# Mutating a minibinder against a bacterial putative oxidoreductase

The target is a putative oxidoreductase from bacteria, or possibly one domain of it: MKKGARMSETLNVVTLLGSLRKGSFNGMVARTLPKVAPAGMTVSPLPSIGDIPLYDADIQQEEGFPASVEALAEQIRNADGVVIVTPEYNYSVPGGLKNAIDWLSRLPEQPLAGKPVLIQTSSMGRLAARAASIICARFWCSLMRW

The starting design is a 78-residue minibinder: SKKFSKFIVIIAYITRFLMEYVLSQGGSSSQEELDRLLESELFKKELKKAQEAAKEHEKRAKEKGMSLEEYLIMLQNQ

The site is largely hydrophobic. The binder's first helix lies along a helical stretch of the target, from Phe25 to Val36, and reaches strand residues including Val13, Leu118 and Gln120. Its second and third helices meet the same helical stretch, where the target's Arg31 and Lys35 add positive charge.

All structures and binding outcomes here are computational predictions, not measurements. Each step mutates the best design so far, the incumbent, and is compared with it.

## Step 1: L34D

Leu34, in the binder's second helix, rests against target Met28. With aspartate here, the design is a better predicted binder and becomes the incumbent. Asp34 keeps the Met28 contact and forms a salt bridge with target Arg31, which loses its hydrogen bond to binder Gln31. The charge pair probably more than repays that loss.

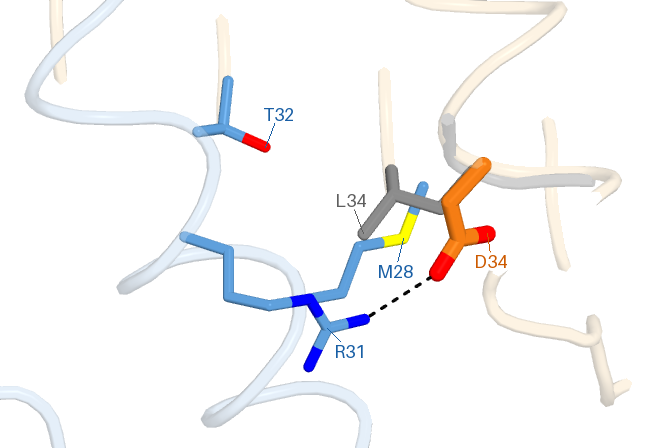
L34D beside target Met28, Arg31 and Thr32, with the old side chain gray, the new one orange and target residues blue. Each close-up shows one of several predicted models, with close polar atoms joined by dashes; the discussion ignores those that don't recur across predictions.

## Step 2: L47K

In the third helix, binder Leu47 touches target Val36. Lysine is predicted to be neutral, so the incumbent stays. Lys47 still meets Val36 and donates a hydrogen bond to the backbone of target Lys35, while the binder shifts position. Its long hydrocarbon stem may stand in for leucine.

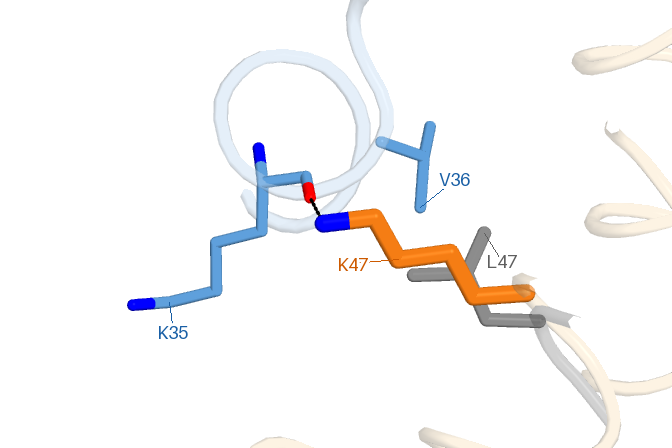
L47K with target Lys35 and Val36.

## Step 3: A12N

Ala12, in the binder's first helix, only grazes target Ala132. Predicted affinity is about the same with asparagine, and the mutation is not kept. Asn12 reaches target Ile134, but a polar amide presumably gains little from a hydrocarbon neighbor.

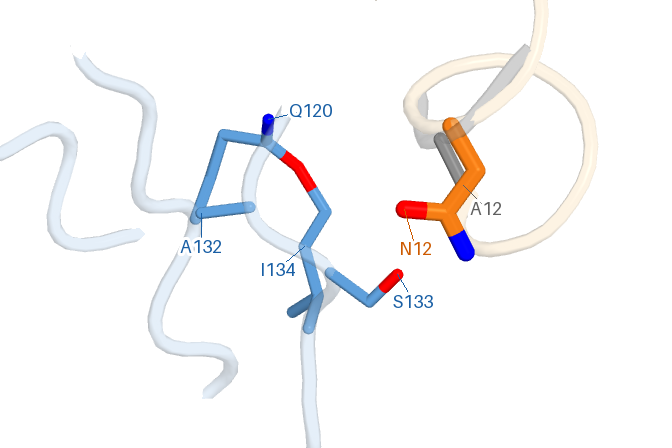
A12N near target Gln120, Ala132, Ser133 and Ile134.

## Step 4: I14L

Binder Ile14 makes only glancing contact with target Thr32 and Val36. Its isomer leucine is strongly disfavored by the calculation and is dropped. Leu14 sits against Val36, while binder Phe4 loses target Leu118. These modest changes do not readily explain so large an effect.

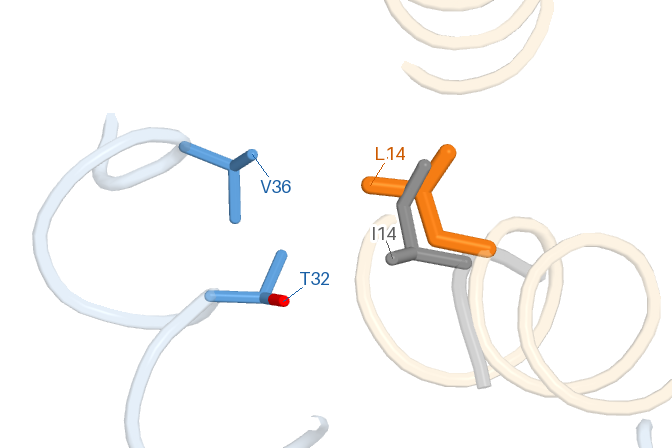
I14L next to target Thr32 and Val36.

## Step 5: L18G

Binder Leu18 nestles among target Phe25, Met28, Val29 and Thr32. With glycine, predicted affinity decreases sharply, so leucine stays. No reliable bound arrangement emerges for the variant. Removing the side chain probably empties a hydrophobic pocket, and glycine's flexibility may also loosen the helix.

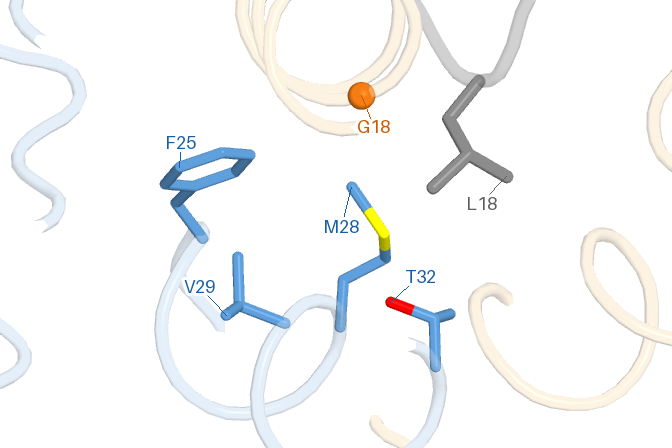
L18G with target Phe25, Met28, Val29 and Thr32.

## Step 6: L18V

The same binder leucine, in its pocket between target Phe25 and Thr32, now becomes valine. The result is a much poorer predicted binder and is set aside. Val18 retains only target Met28. The binder shifts and picks up contacts elsewhere, but its Phe4 loses target Val83 and Leu118, and its Phe7 loses target Leu33. Together with glycine, this suggests that the position needs reach as well as hydrophobicity.

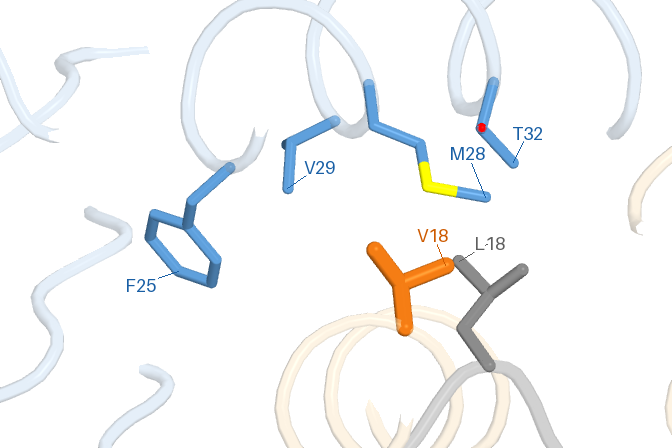
L18V amid target Phe25, Met28, Val29 and Thr32.

## Step 7: S1N+F7V

Binder Ser1 brushes target Leu11, while Phe7 fills a hollow lined by target Leu33, Val36, Ala37, Pro38, Met41 and Val43. The pair is predicted to impair binding severely and is not kept. Asn1 has no lasting partner, Val7 holds only Pro38 and Met41, and the binder moves. Losing the ring is the likelier cause, though neither mutation is tested alone.

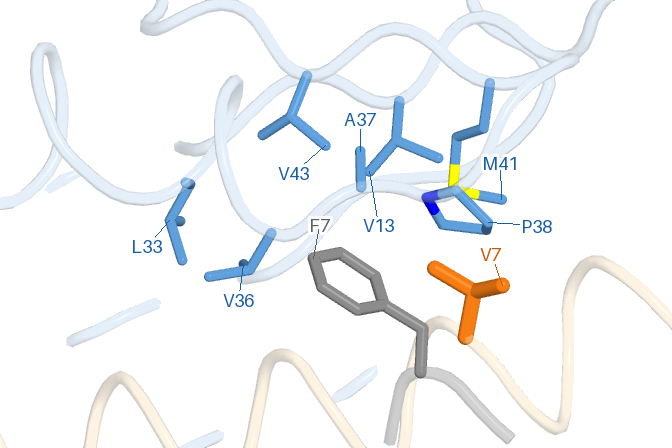
F7V with target residues including Leu33, Val36, Pro38, Met41 and Val43.

## Step 8: F43R

Phe43, in the binder's third helix, covers target Thr32 and Val36. Arginine is predicted to be highly deleterious, and the incumbent stands. The variant cannot be placed on the target with confidence, so its contacts are unknown. A charged group is plausibly a poor substitute for a ring on this mostly nonpolar patch.

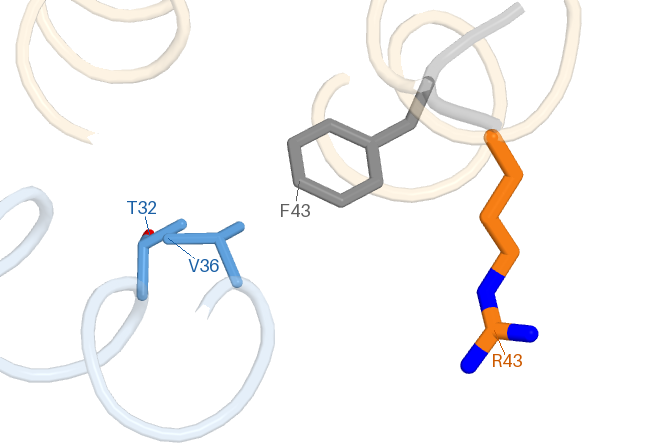
F43R laid onto the incumbent's pose, beside target Thr32 and Val36.

## Step 9: I8Y

Binder Ile8 lies against target Leu118 and Cys136. Tyrosine leaves predicted affinity essentially unchanged and is not adopted. Tyr8 keeps Leu118 and trades Cys136 for target Ser133 and Ile134. There seems to be room for bulk here, but little reward for it.

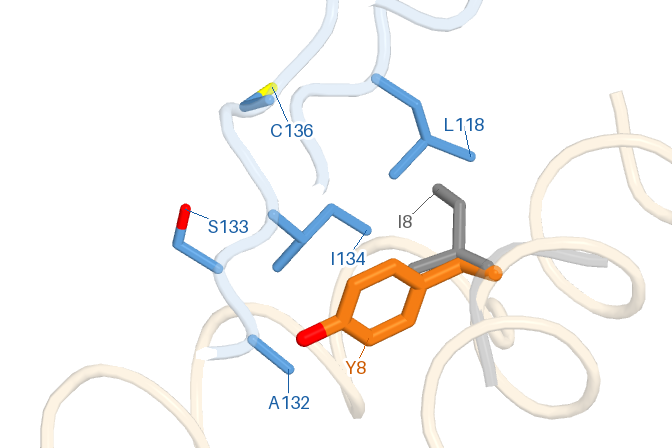
I8Y among target Leu118, Ser133, Ile134 and Cys136.

## Step 10: S29I

Ser29, in the loop after the binder's first helix, is just within reach of target Met28. Isoleucine is predicted to improve binding, and it joins L34D in the incumbent. Ile29 settles against Met28, probably burying more of the methionine than a small, polar serine can.

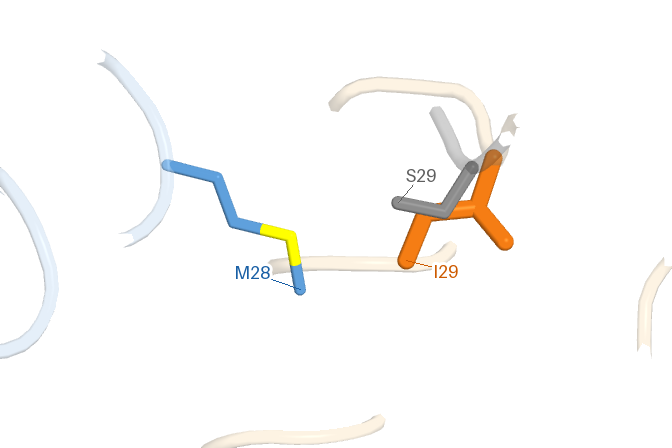
S29I beside target Met28.

## Step 11: R36E

Arg36, in the binder's second helix, has no persistent contact with the target. The calculation is indifferent to reversing its charge, so arginine stays. Glu36 finds no partner either, which may be why little changes, although binder Leu38 loses target Thr32.

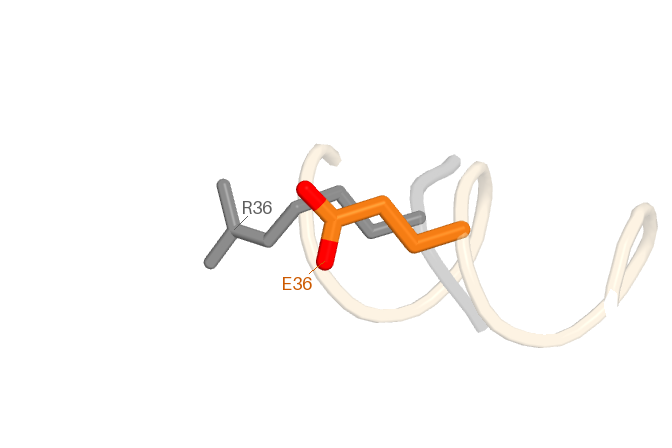
R36E, with no target residue close enough to draw.

## Step 12: I11F

Binder Ile11 points toward target Leu33, Val83 and Gln120. Phenylalanine makes a far poorer predicted binder and is discarded. The ring keeps those neighbors and adds target Val29 and Leu118. Elsewhere, binder Thr15 changes partners, binder Leu38 loses target Lys35, and binder Phe43 loses target Val36. An oversized side chain may be acting as a wedge, gaining local contacts at the expense of the neighboring helices.

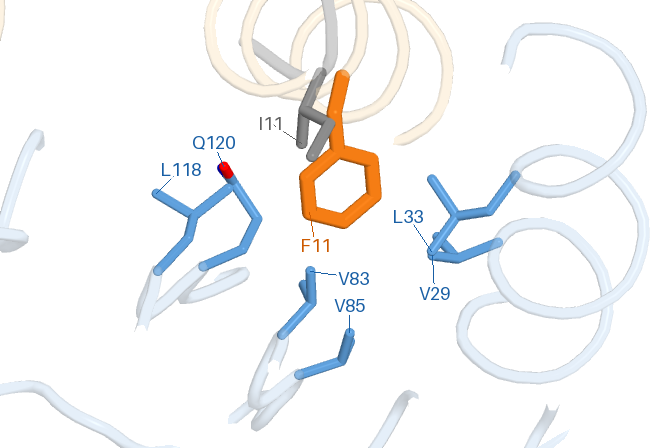
I11F surrounded by target Val29, Leu33, Val83, Leu118 and Gln120.

## Step 13: F7M+Q31D

Binder Phe7 occupies its hollow around target Pro38 and Met41, and binder Gln31 skims target Arg31. Predicted affinity decreases steeply with this pair, and neither mutation is carried forward. Met7 keeps much of the hollow but loses target Val36 and Ala37, while binder Asp31 and Asp35 both form salt bridges with Arg31. As in step 7, the missing ring is the main suspect, but its effect is not isolated.

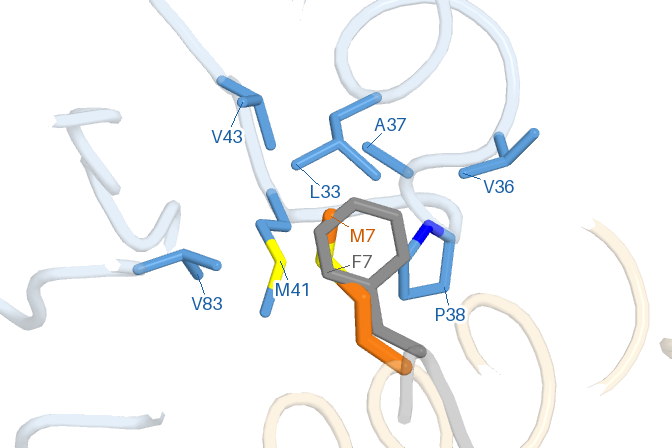
F7M with target residues including Leu33, Val36, Ala37, Pro38 and Met41.

## Step 14: F4L

Binder Phe4 touches target Val13, Met41, Val83, Pro116 and Leu118. Leucine is predicted to be neutral, leaving the incumbent in place. Leu4 holds only Pro116, so the contacts do not explain the tolerance. Having many neighbors does not always make a side chain indispensable.

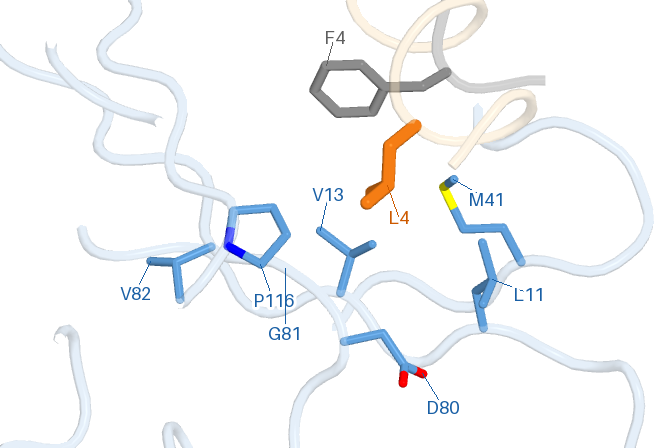
F4L near target Leu11, Val13, Met41, Gly81 and Pro116.

## Step 15: K3L+I8A

Binder Lys3 lies on target Leu11 and Gly40, and binder Ile8 on target Leu118. The combination is favored by the calculation and becomes the incumbent. Leu3 keeps the lysine's partners and adds target Pro38 and Met41, while Ala8 still meets Leu118. Binder Phe4 also gains target Val117, and binder Thr15 gains target Gln120. Better hydrophobic cover from leucine, closer seating allowed by alanine, or both could be responsible.

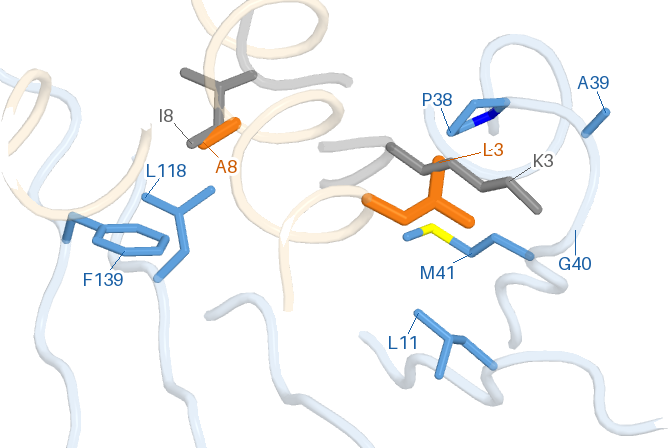
K3L+I8A with target residues including Leu11, Pro38, Gly40, Met41 and Leu118.

## Step 16: D34L+L47F

Binder Asp34 touches target Met28 and pairs with target Arg31, while binder Leu47 meets target Val36. Together the mutations make little predicted difference and are not kept. Leu34 gives up the salt bridge but lies against both Met28 and Arg31. Phe47 stays on Val36, now joined by binder Ile14. Given step 1, added packing may offset the lost charge pair, or the pair may matter less in this incumbent.

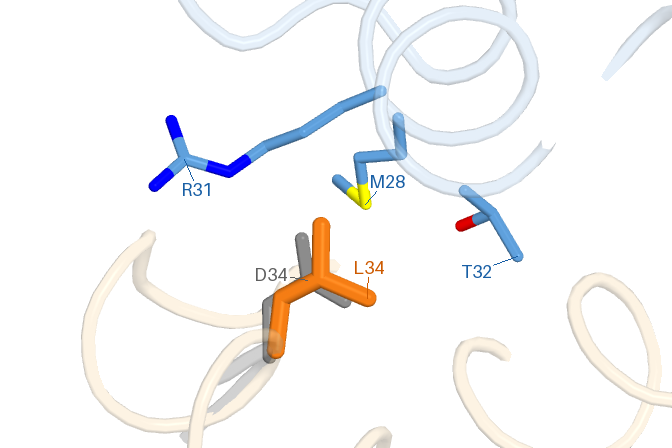
D34L beside target Met28, Arg31 and Thr32.

## Step 17: Q76Y

Gln76, in the binder's fourth helix, leans on target Arg138. Predicted affinity holds roughly level with tyrosine, and glutamine stays. Tyr76 meets the same arginine without finding new partners, which suggests that the ring adds little.

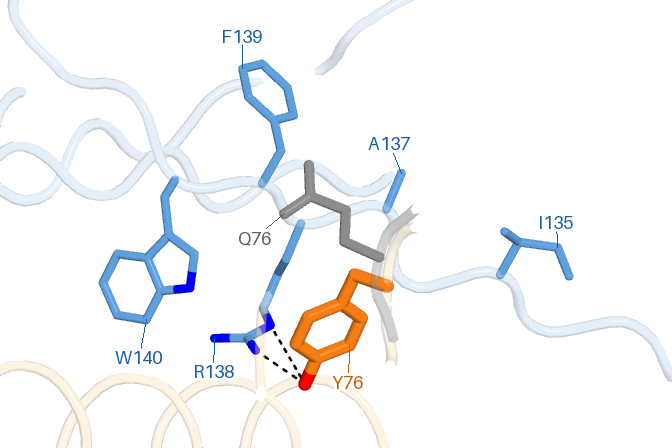
Q76Y near target Ile135, Ala137, Arg138, Phe139 and Trp140.

## The best design: K3L+I8A+S29I+L34D

The last incumbent is a far better predicted binder than the start, with a confidently modelled interface. Its sequence is: SKLFSKFAVIIAYITRFLMEYVLSQGGSISQEEDDRLLESELFKKELKKAQEAAKEHEKRAKEKGMSLEEYLIMLQNQ

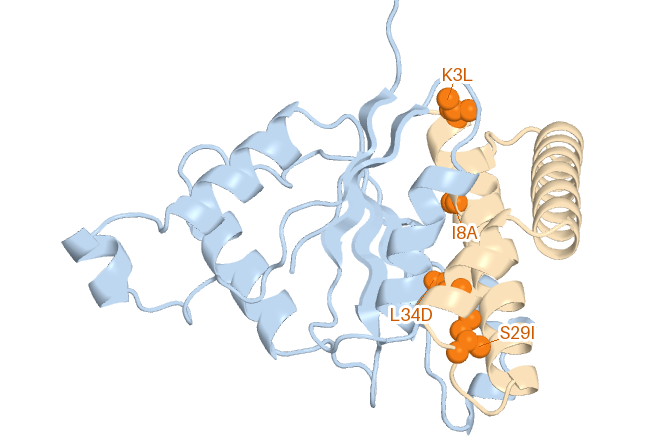
The whole final complex, with the target pale blue, the binder pale orange and the side chains of K3L+I8A+S29I+L34D as orange spheres.

## What this target wants from a binder

The predictions favor a hydrophobic first helix whose side chains closely match the target's shape. Binder position 18 wants leucine's reach into the pocket formed by target Phe25, Met28, Val29 and Thr32. Position 11 prefers isoleucine to a bulky ring against target Leu33 and Val83, and position 14 prefers isoleucine even to leucine. Position 7 appears to want phenylalanine near target Pro38 and Met41, although that evidence comes from paired mutations. In the third helix, binder Phe43 is strongly preferred to arginine over target Thr32 and Val36.

The predicted gains lie around this core: a hydrophobic residue at binder position 29 against target Met28, an aspartate at 34 facing target Arg31, and leucine at 3 combined with alanine at 8. Binder positions 4, 8, 12, 36, 47 and 76 tolerate the substitutions tried.

The calculations argue against shrinking binder residues 7 and 18, enlarging 11, or placing arginine at 43. They also caution against judging a design by added contacts or salt bridges, since both can accompany a large fall in predicted affinity.